# Varying a nanobody against a GIY-YIG domain-containing protein

The starting design is a nanobody modelled with all three binding loops, CDR1 to CDR3, against the strands and neighbouring helices of a GIY-YIG domain-containing protein. Every structure and binding effect described here is predicted by computation, not measured.

Target: MTETKQNYAYILQCADGTLYAGWTVNMRQRLRAHNAGTASKYTRARLPVALVYCQRFETKQQAMRRECEIKKMTRAEKLALIRRFAVQ

Starting design: QVQLQESGGGLVQAGGSLRLSCAASERISSFLEMGWYRQAPGKEREFVATIVENGGTLYADSVKGRFTISRDNAKNTVYLQMNSLKPEDTAVYYCAAILWTPNNVKEYWGQGTQVTVSS

Predicted starting complex, target first:
């Protein structure tokens, strides 16, 4: 049994080539919900989506703050971040 | 530790075809997704194609209609069929996979395989 904090900020690659940023406490369930069309109007119109960046945080507030930071990034900045994907 | 091993790269004339393979050391049905990225010299790594857990596929605009991603769960292998190759497809192609564990998300990368398309 591993004790973990499961707060994530993430980026999805959408079928139309756009990037979507979000946060969650359960990445597997969230990704499944996106691809089922039940998570967001934006991604539902652009399925399928793929996880291309995921960063884990100890607190929900940290993940939400990171999501806000990512949403302010340009496409080029998001692509650079994806290149440095760090997930454990 | 998951290991990913690419194969199928090489030198090909423009208009030709190659099939890349990525064999995984774990069952690929356990992955959230598997796919391909590529990096040309002096350029940033870019997304090429991925197959997601439910079998859906997505592609970069630059390869739509020419490349096809597929998987064979029995062989623990993901394929990239590359048709109508162009010199601008020249790059190192990397296999990437995302595995879900009960308490974490882990990303794995292969070593890359060179694809060179001559004009």
């Amino acid at each position: 049994m591993t004790e973990t904090k499961q707060n994530y900020a993430y980026i999805l690659q959408c079928a139309d080539g756009t990037l979507y940023a979000g946060w969650t406490v359960n990445m597997r369930q969230r990704l499944r919900a996106h691809n089922a069309g039940t998570a967001s109007k934006y991604t539902r119109a652009r399925l399928p989506v793929a996880l291309v960046y995921c960063q884990r945080f100890e607190t929900k507030q940290q993940a939400m703050r990171r999501e806000c930071e990512i949403k302010k990034m340009t496409r080029a900045e998001k692509l650079a971040l994806i290149r440095r994907f760090a997930v454990q | 530790q998951v290991q990913l091993q690419e194969s199928g790269g090489g030198l090909v004339q423009a208009g030709g075809s190659l099939r890349l393979s990525c064999a995984a050391s774990e069952r690929i049905s356990s992955f959230l997704e598997m796919g391909w990225y590529r990096q040309a010299p002096g350029k940033e790594r870019e997304f090429v194609a991925t197959i997601v857990e439910n079998g859906g596929t997505l592609y970069a605009d630059s390869v739509k209609g020419r490349f096809t991603i597929s998987r064979d769960n029995a062989k623990n292998t993901v394929y990239l069929q590359m048709n109508s190759l162009k010199p601008e497809d020249t790059a190192v192609y990397y296999c990437a996979a995302i595995l879900w564990t009960p308490n974490n998300v882990k990303e794995y990368w292969g070593q890359g395989t060179q694809v060179t398309v001559s004009s």

Numbering is sequential along each chain, with no antibody scheme. Residues belong to the binder unless marked as the target's.

In CDR1, Leu32 rests against target Arg28 and Leu31, and Glu33 against target Ala50 and Leu51. In CDR2, Glu53 forms salt bridges with target Arg28 and Arg32, while Leu58 lies by target Ala15 and Pro48. CDR3 reaches target Tyr8, Met27 and Phe85, and framework Glu44 pairs with target Arg83. Each round alters the incumbent, the best design so far.

## Around target Ala50 and Phe85

Round 1. Consider valine 52 to leucine with glutamate 107 to aspartate, which greatly worsens predicted binding. In the incumbent, Val52 touches target Ala50 and Glu107 touches target Phe85. The variant cannot be placed reliably, so its contacts offer no explanation.

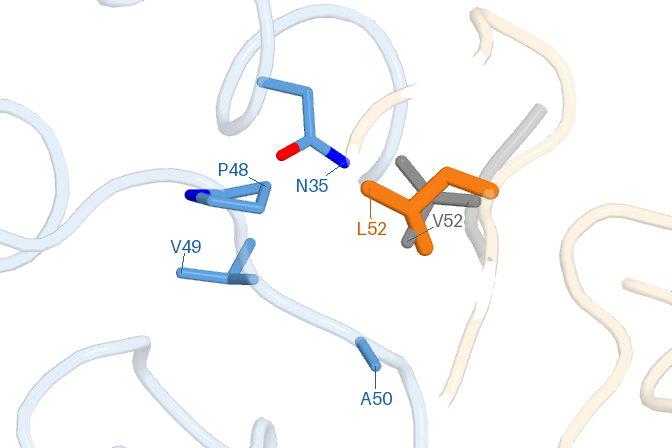
Valine 52 to leucine, overlaid on the earlier pose near target Val49 and Ala50, with the old side chain gray, the new one orange and target residues blue. Each close-up shows one of several predicted models, with close polar atoms joined by dashes; the text follows the consensus of the predictions, so the two can differ.

Round 2. Glycine 56 to phenylalanine is tried with leucine 58 to tyrosine; modelled binding drops steeply. Gly56 only grazes target Pro48, while Leu58 nestles against target Gln13, Cys14, Ala15 and Pro48. Two added rings may crowd this patch, though no dependable structure shows it.

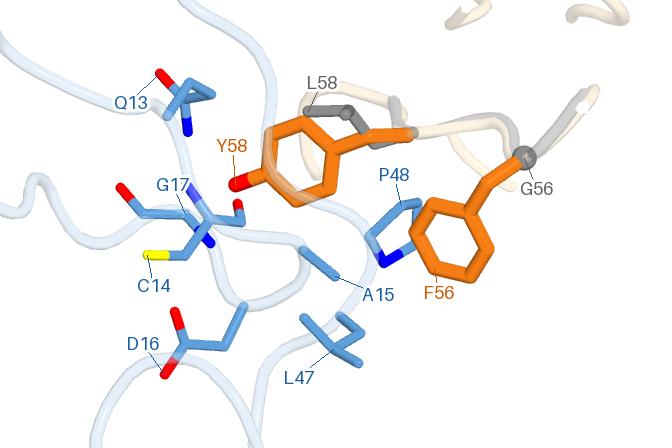
Glycine 56 to phenylalanine and leucine 58 to tyrosine, overlaid on the earlier pose by target Ala15 and Pro48.

Round 3. Should the binder carry glutamate 33 to glutamine and glutamate 107 to alanine, its affinity is expected to rise. Gln33 keeps the contacts with target Ala50 and Leu51, including a hydrogen bond to the latter's backbone, while Ala107 lets go of target Phe85. Each substitution removes a charge beside nonpolar surface, which may lower the cost of shedding water. Both are carried forward.

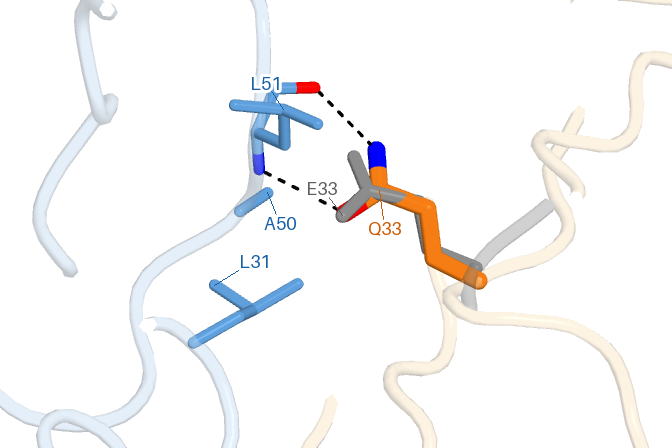
Glutamate 33 to glutamine beside target Leu31, Ala50 and Leu51.

## The target Pro48 patch and the flanking loops

Round 4. Against the incumbent, the variant with glutamate 53 to aspartate and leucine 58 to glutamine is predicted to bind far more weakly. The shorter Asp53 keeps the salt bridge to target Arg32 but loses the one to target Arg28. Gln58 trades leucine's packing for hydrogen bonds to target Gln13 and Pro48, which apparently do not repay the combined losses.

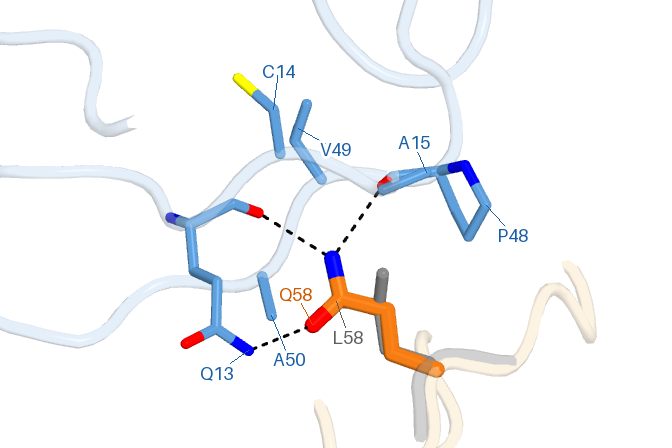
Leucine 58 to glutamine among target Gln13, Ala15 and Pro48.

Round 5. Take glycine 56 to arginine with leucine 58 to tyrosine, which sharply worsens computed binding. The incumbent's Leu58 fits against target Ala15, Pro48, Val49 and Ala50, whereas the variant has no trustworthy placement. Tyrosine may be too large, but it again arrives with a bulky replacement for Gly56.

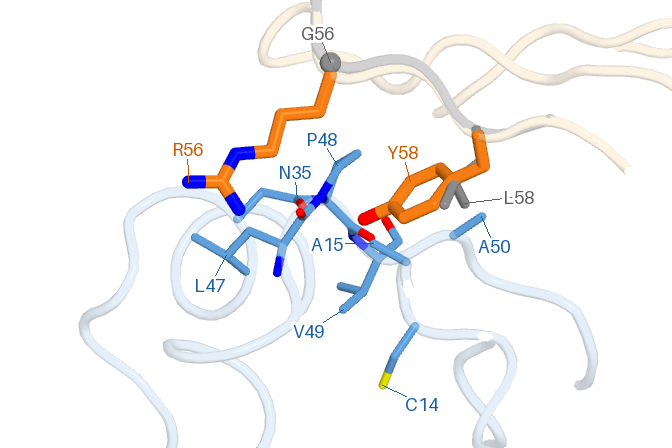
Glycine 56 to arginine and leucine 58 to tyrosine, overlaid on the earlier pose near target Asn35 and Pro48.

Round 6. With glutamine 33 to valine and asparagine 103 to glutamate, binding falls a long way in the model. Gln33 hydrogen-bonds to target Leu51, and the backbone of Asn103 to target Arg56. The new arrangement is uncertain, leaving the cause open.

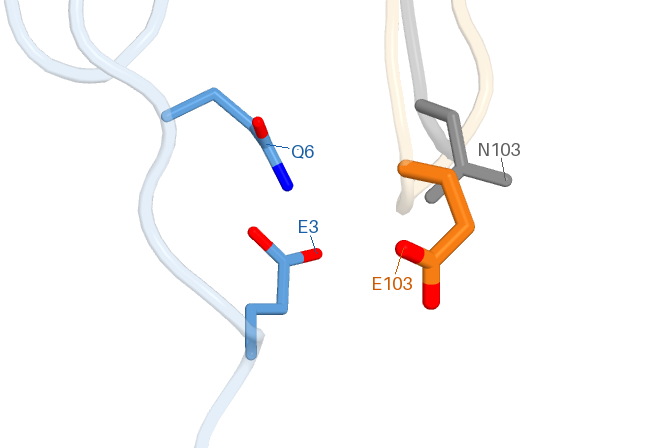
Asparagine 103 to glutamate near target Glu3 and Gln6.

Round 7. If the binder takes serine 29 to valine and leucine 58 to tryptophan, its predicted affinity plunges. No convincing complex emerges. Since Ser29 has no lasting target contact and Leu58 sits against the target Pro48 patch, tryptophan's bulk is the likelier cause.

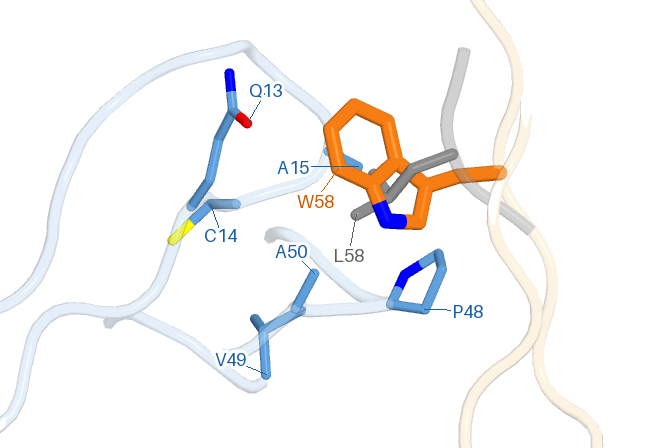
Leucine 58 to tryptophan by target Ala15, Pro48 and Val49.

## Along target Ala50, Leu51 and Val52

Round 8. Compared with the incumbent, the variant with glutamine 33 to phenylalanine and proline 102 to tyrosine is computed to bind more tightly. Phe33 stays on target Ala50 but gives up target Leu51, and Tyr102 loses proline's contact with target Met1. Meanwhile Leu32 gains target Leu51, Phe47 target Gln13, and Ile98 target Val52. Better packing overall may outweigh the lost hydrogen bond. Both substitutions join the incumbent.

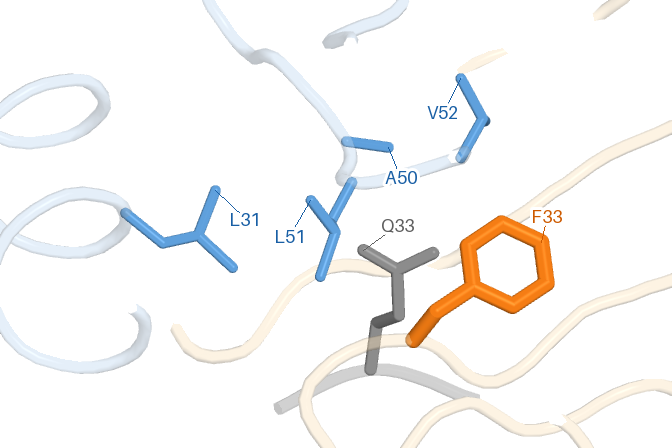
Glutamine 33 to phenylalanine beside target Ala50, Leu51 and Val52.

Round 9. Consider valine 52 to tyrosine with tryptophan 100 to leucine, which makes predicted binding much worse. Tyr52 extends beyond target Ala50 to target Val52, and position 100 moves from target Gln6 and Tyr8 to target Met27 and Arg28. The whole binder shifts, taking Phe33 off target Ala50 and Leu32 off target Arg28. The new contacts seem to come at the expense of a better fit.

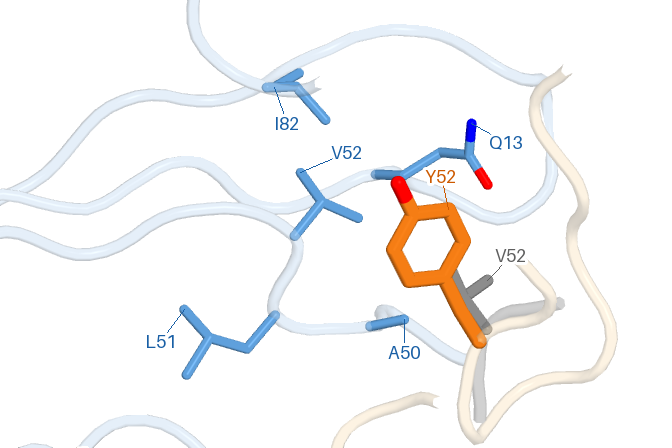
Valine 52 to tyrosine near target Ala50 and Val52, with the old binder overlaid on the new pose.

Round 10. Serine 30 to aspartate is tried with glycine 56 to aspartate; modelled binding drops heavily. Neither aspartate holds on to the target, and the backbone hydrogen bond from position 30 to target Arg28 disappears. Val52 also loses target Ala50, and Leu58 target Val49. An acid placed near an arginine does not necessarily form a salt bridge.

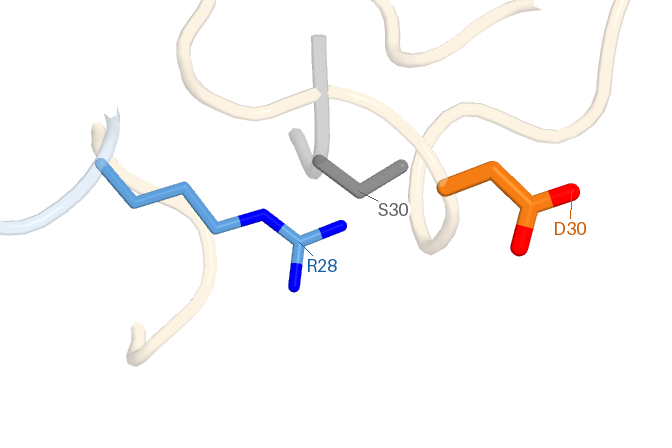
Serine 30 to aspartate near target Arg28.

Round 11. Should the binder carry isoleucine 98 to tyrosine and valine 105 to tyrosine, its affinity is expected to fall greatly. Ile98 lies against target Leu51, Val52 and Phe85, and Val105 against target Tyr8 and Cys54. These sites may lack room for rings, although the variant's placement is too doubtful to tell.

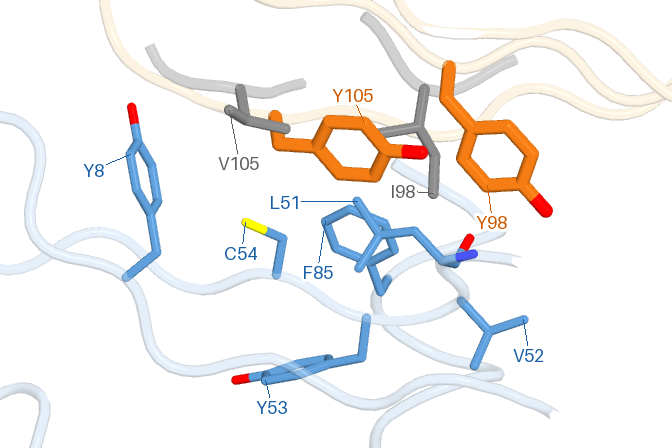
Isoleucine 98 to tyrosine and valine 105 to tyrosine among target Tyr8, Leu51, Cys54 and Phe85.

Round 12. Next to the incumbent, the variant with phenylalanine 33 to leucine and leucine 58 to isoleucine is predicted to bind much more weakly. Phe33 covers target Ala50 and Leu58 the adjoining patch, but the variant finds no credible position. Keeping both residues hydrophobic is apparently not enough.

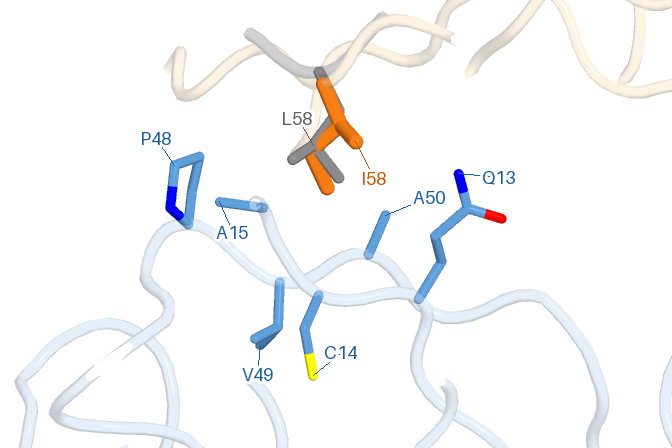
Leucine 58 to isoleucine, overlaid on the earlier pose by target Gln13, Ala15 and Pro48.

## From target Tyr8 and Phe85 across to Arg28

Round 13. Take tryptophan 100 to leucine with alanine 107 to serine, which improves computed binding. Leu100 keeps target Tyr8 and releases target Gln6. Ala107 by now touches target Phe85, and Ser107 preserves that contact while adding a hydrogen bond to its backbone, a plausible source of the gain. Both are kept. Since leucine is acceptable here, Tyr52 becomes the likelier cause of the loss in round 9.

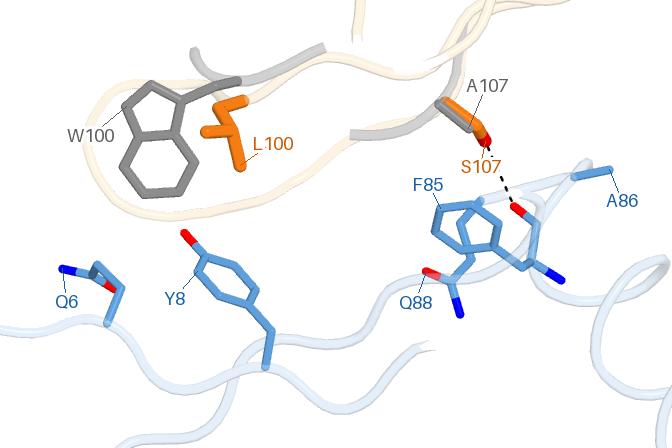
Tryptophan 100 to leucine and alanine 107 to serine with target Gln6, Tyr8 and Phe85.

Round 14. With serine 30 to glutamate and valine 52 to histidine, binding declines sharply in the model. The incumbent's Ser30 backbone bonds to target Arg28, and Val52 meets target Ala50. The variant's contacts cannot be trusted, but an acid at 30 and a larger residue at 52 have each accompanied earlier losses.

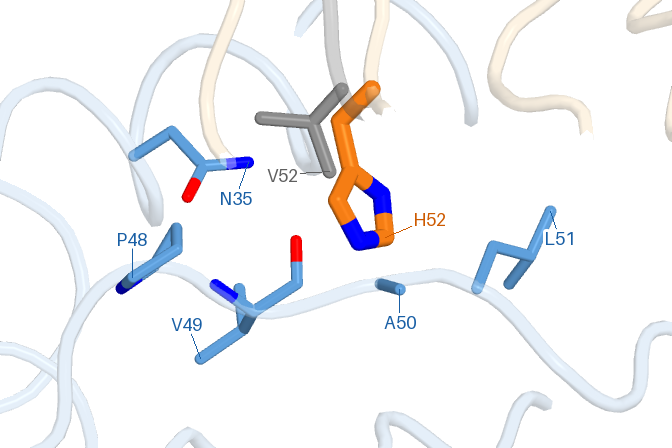
Valine 52 to histidine, overlaid on the earlier pose near target Asn35 and Ala50.

Round 15. If the binder takes serine 29 to alanine and leucine 58 to isoleucine, its predicted affinity holds about steady. Position 29 still only brushes target Arg28, and Ile58 covers the same target Ala15, Pro48, Val49 and Ala50 as leucine. The incumbent stays. This tolerance suggests that round 12 suffers mainly from losing Phe33.

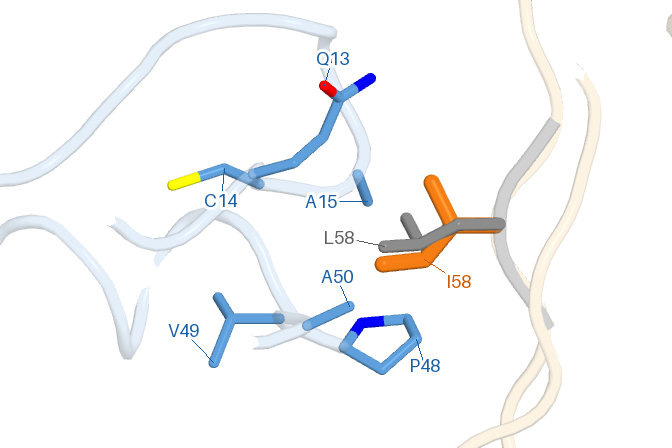
Leucine 58 to isoleucine among target Ala15, Pro48, Val49 and Ala50.

Round 16. Against the incumbent, the variant with leucine 32 to tryptophan and leucine 58 to isoleucine is computed to bind far more weakly. It has no well-defined position on the target. Because Ile58 is tolerated in round 15, suspicion falls on Trp32, which may not fit where leucine meets target Met27, Arg28 and Leu51.

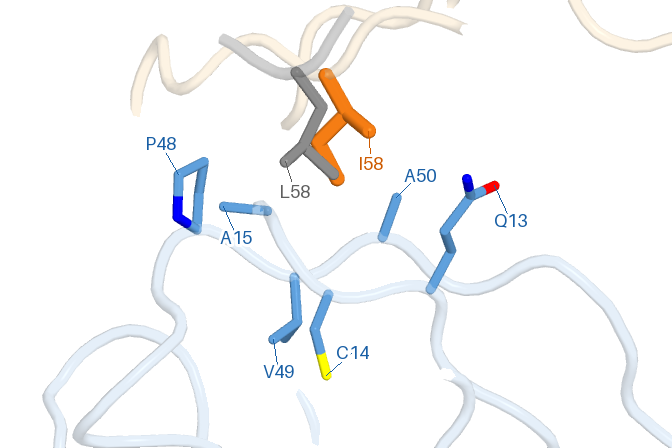
Leucine 58 to isoleucine beside target Cys14, Ala15 and Pro48.

Round 17. Consider isoleucine 98 to valine with serine 107 to aspartate, which greatly weakens predicted binding. The shorter Val98 loses target Leu51 and Val52 and scarcely reaches target Phe85. Asp107 abandons serine's hydrogen bond and lies against target Val87, while Leu100 parts from target Tyr8. Thinner packing and a charge beside nonpolar surface could both contribute.

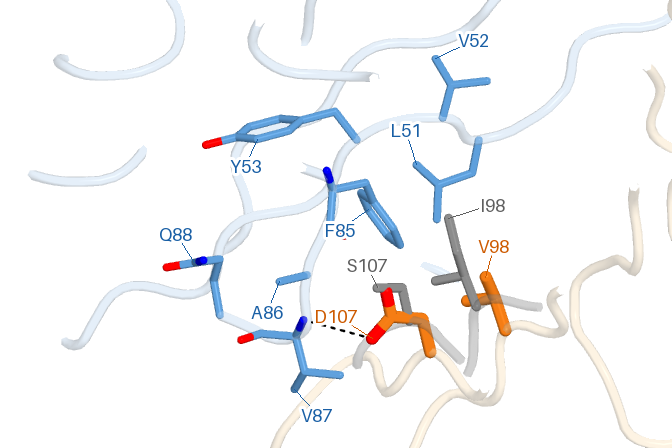
Isoleucine 98 to valine and serine 107 to aspartate near target Leu51, Phe85 and Val87.

Round 18. Asparagine 54 to glutamate is tried with asparagine 103 to phenylalanine; modelled binding drops steeply. Asn54 only skims target Asn35, and Asn103 bonds to target Arg56 through its own backbone. With no reliable structure for the variant, these contacts do not explain the loss.

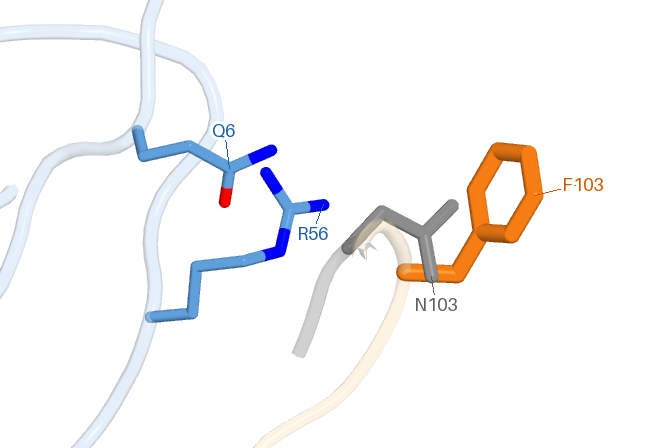
Asparagine 103 to phenylalanine near target Gln6 and Arg56.

## The interface as a whole

The round 13 variant ranks highest and is predicted to bind far better than the start, with a confidently modelled interface. It differs from the start by Phe33, Leu100, Tyr102 and Ser107.

Final design: QVQLQESGGGLVQAGGSLRLSCAASERISSFLFMGWYRQAPGKEREFVATIVENGGTLYADSVKGRFTISRDNAKNTVYLQMNSLKPEDTAVYYCAAILLTYNNVKSYWGQGTQVTVSS

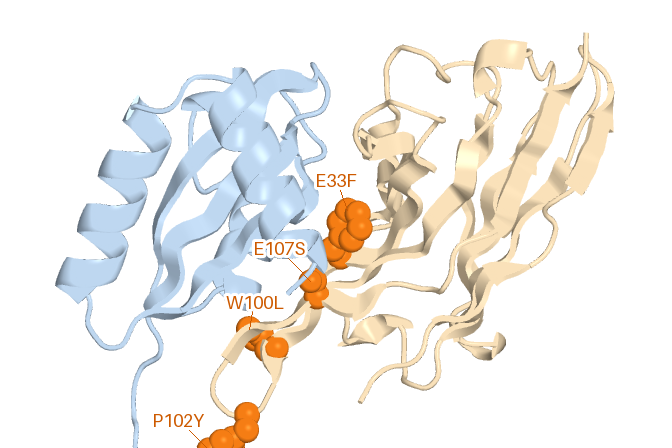
The final complex, with the target pale blue, the binder pale orange and the side chains that differ from the start as orange spheres.

The predictions favor a nonpolar centre over target Ala50, Leu51 and Val52, supplied by leucine at binder position 32, phenylalanine at 33, a small valine at 52 and isoleucine at 98. Leucine or isoleucine at 58 suits the target Pro48 patch, while the aliphatic Leu100 and Val105 meet target Tyr8. Around this centre, the favored design pairs Glu44 with target Arg83 and Glu53 with target Arg32, and offers a small, neutral hydrogen-bonding side chain at 107 to the backbone of target Phe85.

Substitutions come in pairs, so individual preferences remain inferences. With that caution, the predictions favor avoiding large rings at 32, 58, 98 and 105, anything bigger than valine at 52, and acids at 30, 33 and 107. They also favor leaving Gly56, Ile98 and Asn103 as they are.